# Fitting an antibody to a Streptomyces carrier domain

How does an antibody grip a surface that mixes greasy side chains, charges and bare backbone? The target, a Streptomyces carrier domain-containing protein, presents all three where its helices meet a glycine-rich loop.

Target: MESEVEAVAARVVGIVGEVLGERDVPVGEHFQDLGGSSLQAIRICARVRKELGVKAAPEALFESDTVGEFSAALARAVDRA

Starting antibody Fv: VH: EVQLVESGGGLVQPGRSLRLSCAASGFTFSGYLMHWVRQAPGKGLEWVSGIFPEENYAGYADSVKGRFTISRDNAKNSLYLQMNSLRAEDTALYYCAKIIDIFNPNDTPEDVWGQGTMVTVSS VL: DIQMTQSPSSVSASVGDRVTITCRATQGIRYGVAWYQQKPGKAPKLLIYAASNLQSGVPSRFSGSGSGTDFTLTISSLQPEDFATYYCQQHYFIPLTFGGGTKVEIK

Here is the predicted structure of the unmutated complex.
């Protein structure tokens, strides 16, 4: 359902914030512009896999235009699984 | 005592394979990002690869990508480097290391390095 | 990949001298720099992490500074045990590249 996808995307954003130490992640920003490092990207993906059961490539955080787009893409992947 | 001990180095012909091992003791191996760093004789340090506690997440230097595979066995406190299609330029002392993750506030600010294992790739 | 340009490649100095070693990253890496000391036949030893934090057990004559692209390791008064090769390493982007090294030699 659409609200399930939205909840998953919100949890992915929450994980990004926890790893970056940001309470309110501006989802319209690029991960690198938020100061995100490759190692933090890997940590985020590890948390996403553990909590949500979806495998994400750390490169996708840098390749996505925004954190919001990354999170939405993962939420759709969970929905299709 | 905190310790990393590498093994598996040796003399090998170009195009062949070697598998390096690293035995860890004295710390909770399964919680840490682990690395291979190499140093060619008389040359500087080169980061080769790293693997996160979740075994599916690994990074590689461009010079080894596609040829080397890092892996870990947390039950055995062991780190591995499978080196395929070896080249003369892979000749180096290979260090196993726990390196501080500067951007992880939960990481301890301590490095642990082994003594290294020598790999010589020569005809 | 981020390249770390370290300079000088070598320095000849006397005991008591102030030694300054620099690293420049090809793009911003925030405080994502570590500095290592390596003596012949030994593994590298961490001196400074996160650009400016002194590792436990490292003498206070060692200091680090910088942020973004330009980083400096300073030895305020060189001691005999400080003759070694020094490396910077960036921790911001994989691959975690090292600088080329600076050999500090007795004059």
């Amino acid at each position: 359902m659409e609200s399930e996808v939205e909840a998953v995307a919100a949890r992915v954003v929450g994980i990004v914030g926890e790893v970056l130490g940001e309470r309110d992640v501006p989802v319209g920003e690029h991960f690198q512009d938020l100061g995100g490092s490759s190692l933090q990207a890997i940590r985020i993906c590890a948390r996403v896999r553990k909590e949500l059961g979806v495998k994400a490539a750390p490169e996708a955080l840098f390749e996505s235009d925004t954190v919001g787009e990354f999170s939405a893409a993962l939420a759709r992947a969970v929905d299709r699984a | 005592e905190v310790q990393l001990v590498e093994s598996g180095g040796g003399l090998v012909q170009p195009g062949r394979s070697l598998r390096l091992s690293c035995a860890a003791s004295g710390f909770t191996f399964s919680g840490y990002l682990m690395h291979w760093v190499r140093q060619a004789p008389g040359k500087g340090l080169e980061w080769v690869s790293g693997i996160f506690p979740e075994e599916n997440y690994a990074g590689y230097a461009d010079s080894v990508k596609g040829r080397f595979t890092i892996s870990r066995d947390n039950a055995k406190n062991s780190l591995y480097l499978q080196m395929n299609s070896l080249r003369a330029e892979d000749t180096a002392l290979y260090y196993c290391a726990k390196i501080i993750d500067i951007f992880n506030p939960n990481d301890t600010p301590e490095d642990v390095w082994g003594q290294g294992t020598m790999v010589t790739v020569s005809s | 990949d981020i390249q770390m340009t370290q300079s000088p490649s070598s320095v000849s100095a006397s005991v008591g001298d102030r030694v300054t070693i620099t690293c420049r990253a090809t793009q911003g890496i925030r405080y994502g720099v570590a500095w290592y000391q390596q003596k012949p036949g030994k593994a590298p030893k961490l001196l400074i992490y996160a650009a400016s934090n002194l590792q436990s057990g490292v003498p206070s004559r060692f200091s680090g500074s910088g942020s973004g692209t330009d980083f400096t390791l300073t030895i305020s008064s060189l001691q005999p045990e400080d003759f070694a090769t020094y490396y910077c390493q960036q921790h911001y982007f994989i691959p975690l590249t090292f600088g080329g090294g600076t050999k500090v030699e007795i004059k």

Every structure and change in binding here is computed, not measured. Antibody residues are marked HC (heavy chain) or LC (light chain) and numbered sequentially along each chain; unmarked residues are the target's.

## HC L33N, HC E55D and LC Y92Q

What do three smaller or more polar side chains do to the starting design?

Result: Predicted affinity rises sharply, making this the working design. HC Asp55 packs against Ala46 and forms a salt bridge with Arg49, where glutamate had no steady contact. HC Asn33 largely gives up leucine's contact with Leu39, while LC Gln92 keeps tyrosine's hydrogen bonds to the Gly35 and Gly36 backbone. The new charge pair plausibly helps, though no edit is isolated.

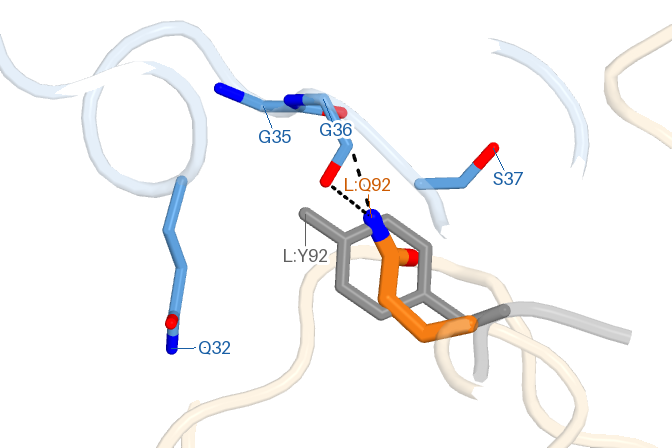
LC Y92Q, old side chain gray and new orange, beside target Gln32, Gly35, Gly36 and Ser37 in blue. The close-ups each come from a single predicted structure, whose polar contacts are dashed; a bond that most other predictions lack is treated as absent in the text.

## LC H91Q and LC Q92L

How do glutamine and leucine fare in CDR-L3?

Result: This candidate is expected to bind more weakly and is dropped. LC Leu92 has no polar side chain to offer the glycine backbone, and loses both bonds to it. That seems the likelier cost, since LC His91 only grazed Leu39.

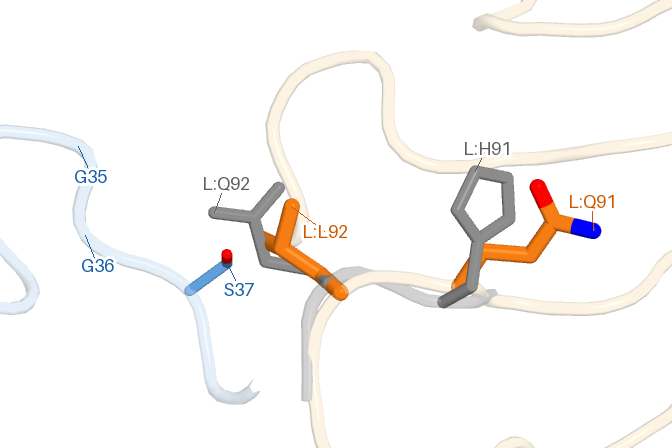
LC Q92L and H91Q near Gly35, Gly36 and Ser37.

## HC D55W and HC F103L

What about tryptophan in CDR-H2 and leucine in CDR-H3?

Result: The edits are expected to hurt badly and are discarded. They remove the acid that paired with Arg49 and the ring that lay against Ser37 and Gln40. The candidate cannot be placed reliably on the target, so its contacts are unknown.

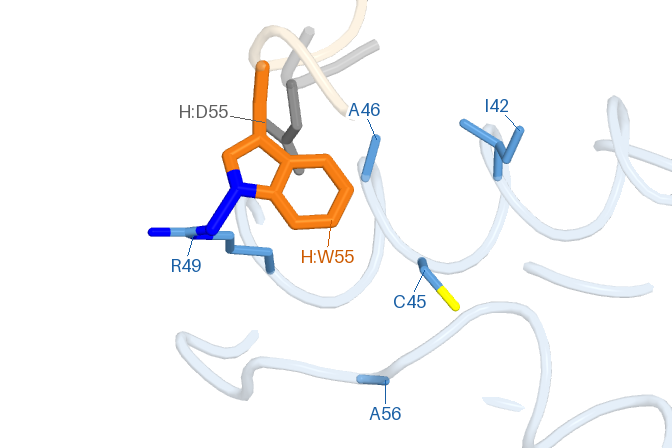
HC D55W with Ile42, Cys45, Ala46, Arg49 and Ala56.

## LC Q27E and LC R30F

Does it matter if CDR-L1 gains an acid and trades arginine for phenylalanine?

Result: Predicted affinity is essentially unchanged, and the working design stays. LC Glu27 loses glutamine's hydrogen bond to Gln32. LC Phe30 still covers Gly35 but loses arginine's bond to the Asp33 backbone. These bonds may contribute little here.

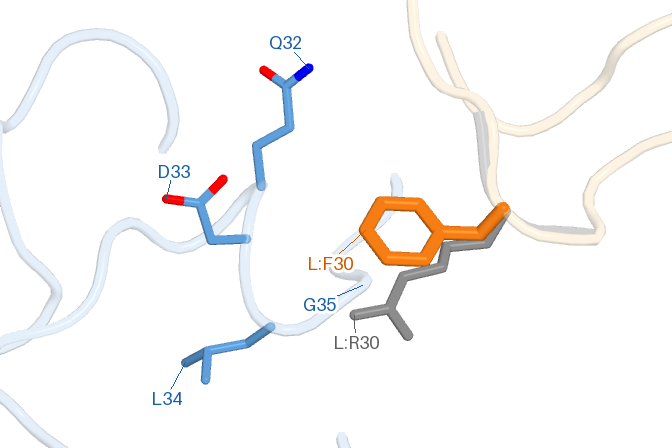
LC R30F beside Gln32, Asp33, Leu34 and Gly35.

## HC F103Y and LC Q92H

What follows from a hydroxyl in CDR-H3 and histidine in CDR-L3?

Result: The pair is expected to enhance affinity and joins the working design. HC Tyr103 keeps the packing on Ser37 and Gln40 and adds a hydrogen bond from its own backbone to Arg43, perhaps because the ring sits differently. LC His92 keeps the bond to Gly36 but not Gly35, which LC Arg30 now picks up.

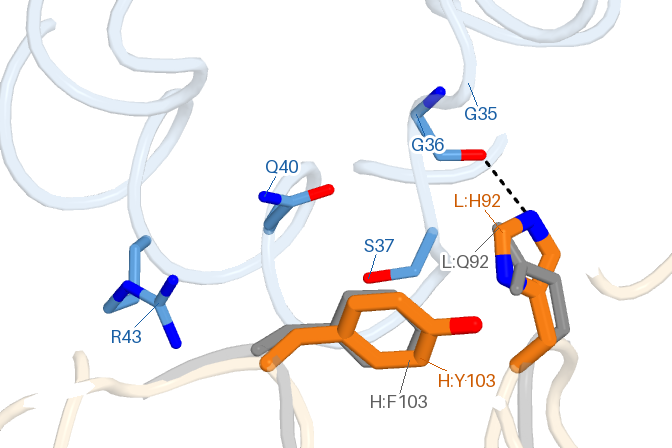
LC Q92H and HC F103Y with Gly35, Gly36, Ser37, Gln40 and Arg43.

## HC E54I and LC F93V

Do branched hydrocarbons suit these CDR-H2 and CDR-L3 positions?

Result: Predicted affinity falls steeply, so neither is kept. HC Ile54 still touches Ile42 and Arg43 but loses Ala46, and offers arginine no countercharge. LC Val93 reaches only Phe62, whereas phenylalanine also reached Gln32. HC Tyr103 loses its Gln40 and Arg43 contacts too.

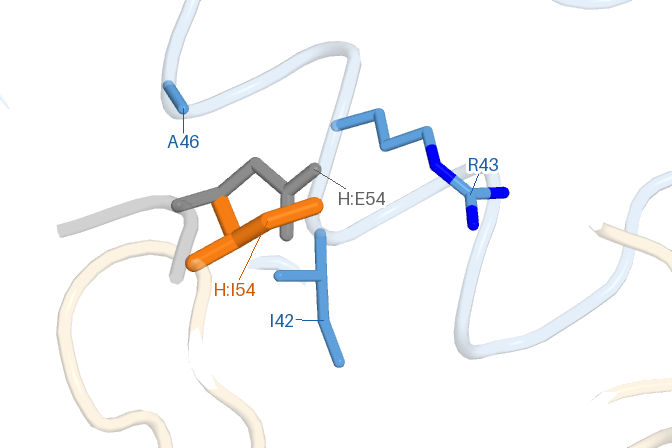
HC E54I against Ile42, Arg43 and Ala46.

## HC F52L and HC Y103F

What if CDR-H2 sheds a ring and CDR-H3 its hydroxyl?

Result: A much weaker binder is predicted, and the working design stands. HC Phe103 lacks the backbone bond to Arg43. HC Leu52 still meets Leu39 and Ile42, though it may cover them less fully than a broad ring.

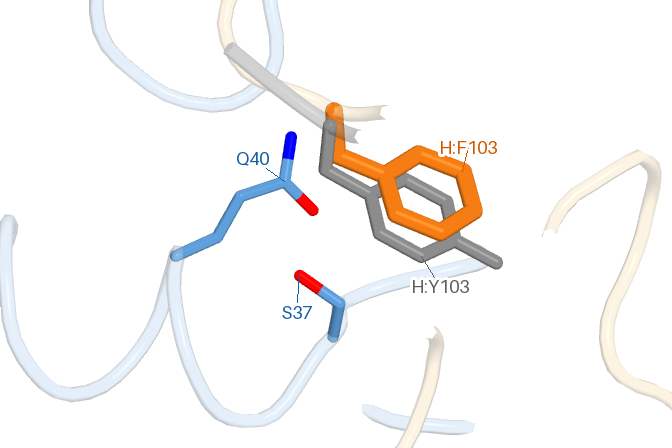
HC Y103F next to Ser37 and Gln40.

## LC I94L and LC L96F

How does the design take to reshaping two greasy CDR-L3 residues?

Result: The edits are expected to help, and both carry forward. LC Leu94 keeps its backbone bond to Ser38 but lets go of Leu39. LC Phe96 now packs against Leu39, which leucine scarcely reached. The larger ring may be better placed to bury this hydrophobic side chain.

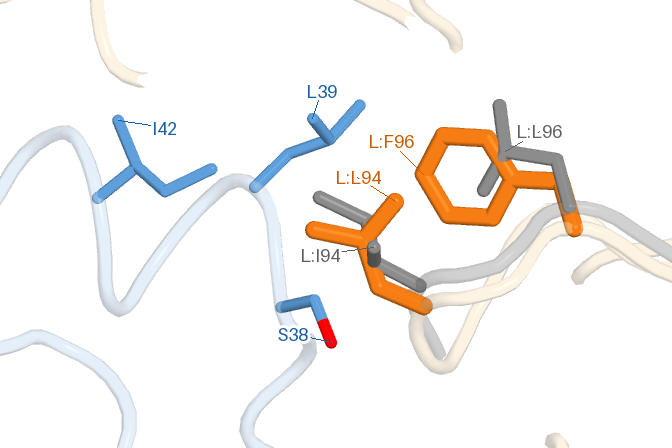
LC I94L and L96F around Ser38, Leu39 and Ile42.

## HC E54K and LC H92K

What does a lysine in each chain do?

Result: The pair is expected to reduce affinity greatly and is set aside. HC Lys54 loses the packing on Ile42 and Arg43 and only brushes Ala46, plausibly repelled by the arginine. LC Lys92 bonds to Gly35 instead of Gly36, while LC Gln27 and LC Arg30 lose their hydrogen bonds.

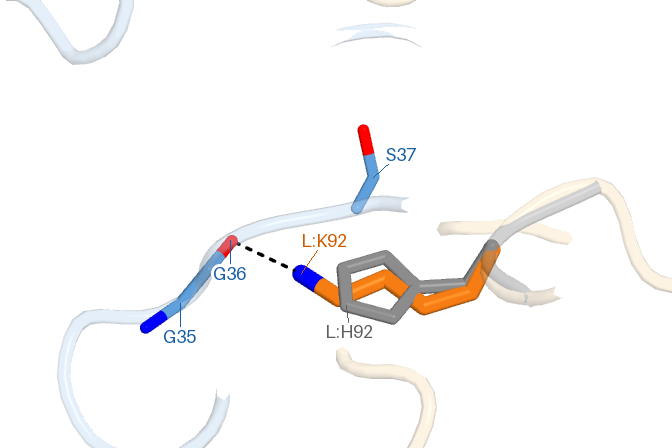
LC H92K beside Gly35, Gly36 and Ser37.

## LC R30Y and LC H91Q

What comes of tyrosine in CDR-L1 with glutamine in CDR-L3?

Result: Predicted affinity rises, and this becomes the working design. LC Tyr30 lies against Gly35 and bonds to the backbone of Asp33 instead of Gly35. Glycine leaves room for a flat ring, and tyrosine adds a donor that phenylalanine lacked. LC Gln91 makes no lasting contact, though an indirect effect remains possible.

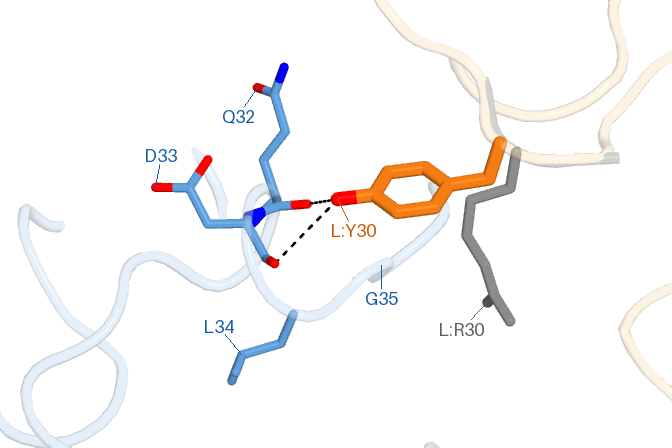
LC R30Y with Gln32, Asp33, Leu34 and Gly35.

## HC Y103R and LC F93R

Can arginine stand in for a ring in each CDR3?

Result: The candidate is expected to be far weaker and is not kept. HC Arg103 only skims the target, losing tyrosine's packing and its bond to the like-charged Arg43. LC Arg93 retains Phe62 and hydrogen-bonds to Gln32, but LC Gln27 loses its own bond there.

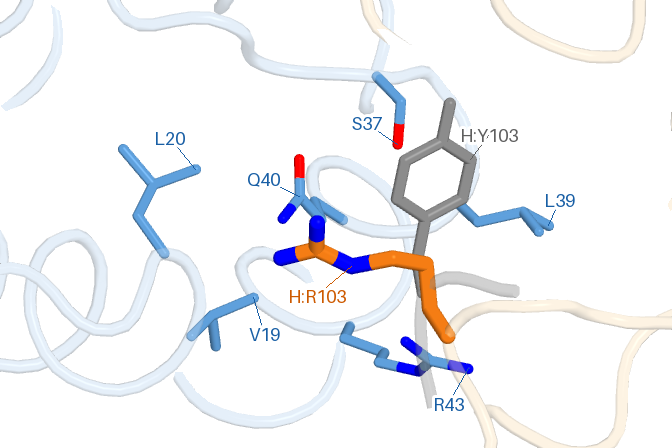
HC Y103R among Val19, Leu20, Ser37, Leu39, Gln40 and Arg43.

## HC F52L and LC F93T

What happens when two phenylalanines shrink, in CDR-H2 and CDR-L3?

Result: Predicted affinity drops heavily, leaving the working design unchanged. LC Thr93 loses both Gln32 and Phe62. HC Leu52 keeps its partners, but as in the earlier F52L candidate, HC Glu54 slips off Ile42, hinting that the ring supports its neighbors.

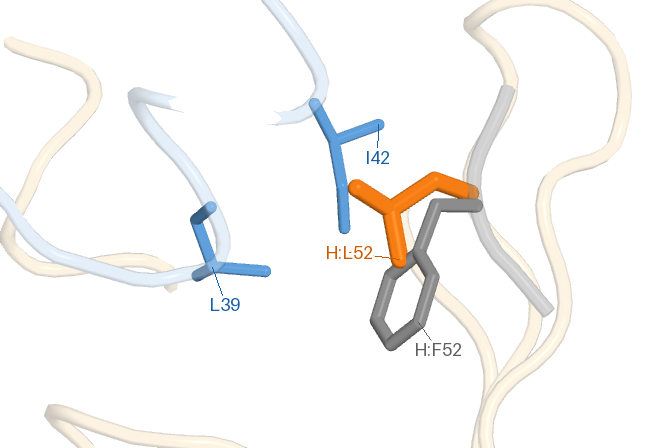
HC F52L against Leu39 and Ile42.

## LC Y30P, LC H92Q and LC L94F

How do proline in CDR-L1 and glutamine and phenylalanine in CDR-L3 combine?

Result: They are expected to reduce affinity and are dropped. LC Pro30 loses the Asp33 bond and most contact with Gly35. That may outweigh LC Gln92 regaining a bond to Gly35 and LC Phe94 reaching Leu39 and Ile42.

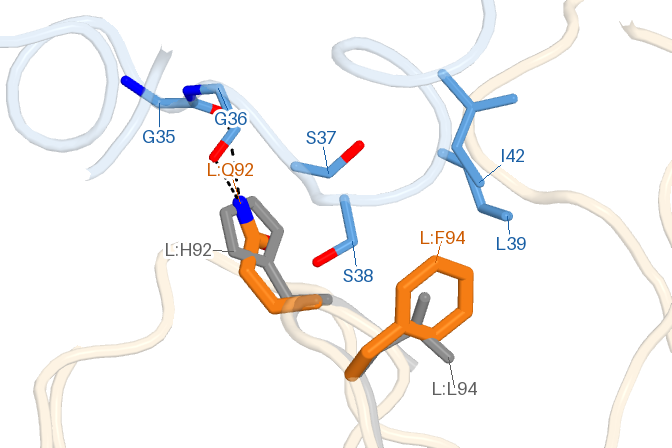
LC H92Q and L94F along Gly35 to Leu39, with Ile42.

## HC N33L, LC Q91E and LC H92Y

What if two starting residues return alongside an acid in CDR-L3?

Result: A large fall in affinity is predicted, so the working design holds. LC Tyr92 adds packing on Gln32 and the glycines, while LC Phe93 loses Gln32. HC Leu33 and LC Glu91 merely graze Leu39. An acid beside that greasy residue may be costly, but the contacts do not settle the cause.

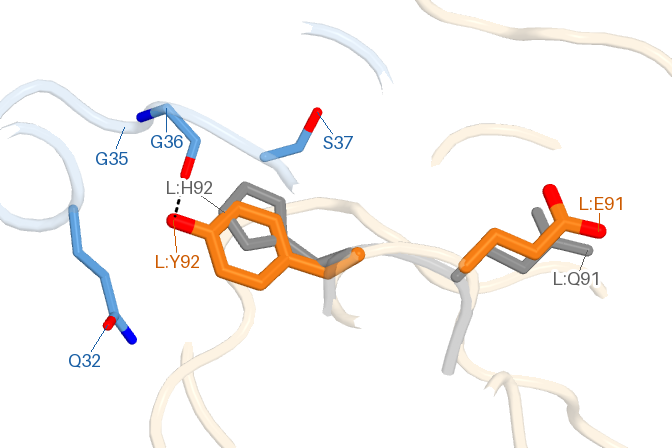
LC H92Y and Q91E near Gln32, Gly35, Gly36 and Ser37.

## HC Y57F, LC F93I and LC L94R

What about phenylalanine in CDR-H2 with isoleucine and arginine in CDR-L3?

Result: These edits are expected to hurt severely and are discarded. The antibody adopts a different pose, in which none of the three holds a steady contact. HC Tyr57 had packed against Ile42 and Pro58 and bonded to Glu59, but the shift prevents blaming any single edit.

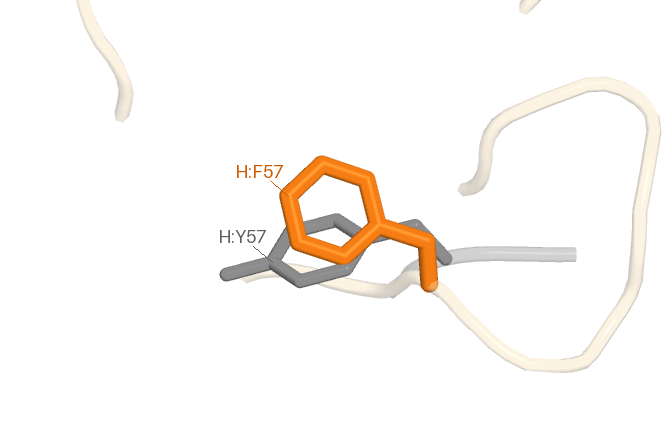
HC Y57F, with the old antibody overlaid on the new pose and no target residue close enough to draw.

## The final design

The best design carries HC L33N, E55D and F103Y with LC R30Y, H91Q, Y92H, I94L and L96F. It is expected to bind far more strongly than the start, with a confidently modelled interface.

Final sequence: VH: EVQLVESGGGLVQPGRSLRLSCAASGFTFSGYNMHWVRQAPGKGLEWVSGIFPEDNYAGYADSVKGRFTISRDNAKNSLYLQMNSLRAEDTALYYCAKIIDIYNPNDTPEDVWGQGTMVTVSS VL: DIQMTQSPSSVSASVGDRVTITCRATQGIYYGVAWYQQKPGKAPKLLIYAASNLQSGVPSRFSGSGSGTDFTLTISSLQPEDFATYYCQQQHFLPFTFGGGTKVEIK

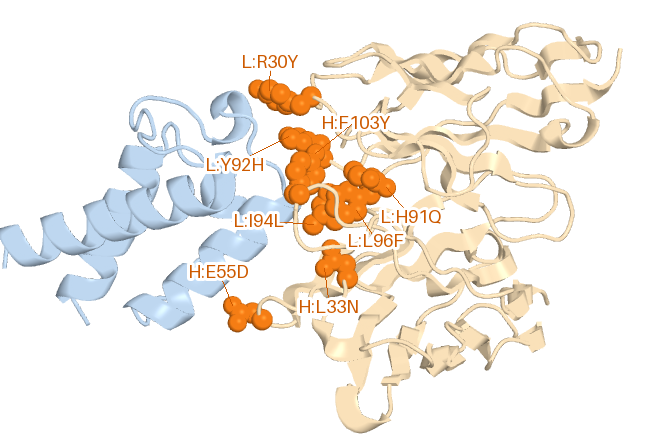
The final complex, target pale blue and antibody pale orange, with changed side chains as orange spheres.

## What this target wants

Since edits came in groups, each preference is an inference. The predictions favor acids facing the arginines: HC Glu54 and HC Asp101 at Arg43, and HC Asp55 at Arg49. They favor rings on the greasy patches: HC Phe52, HC Tyr57 and LC Phe96 around Leu39 and Ile42, and LC Phe93 at Phe62. HC Tyr103 suits Ser37, Gln40 and Arg43.

Along the glycine loop, they favor rings that donate hydrogen bonds, LC Tyr30 and LC His92, while the backbones of LC His92 and LC Leu94 hold Ser38.

They disfavor positive charge near Arg43, removing the CDR-H2 acids, replacing the rings at HC 52, HC 103 or LC 93, and a purely greasy side chain at LC 92.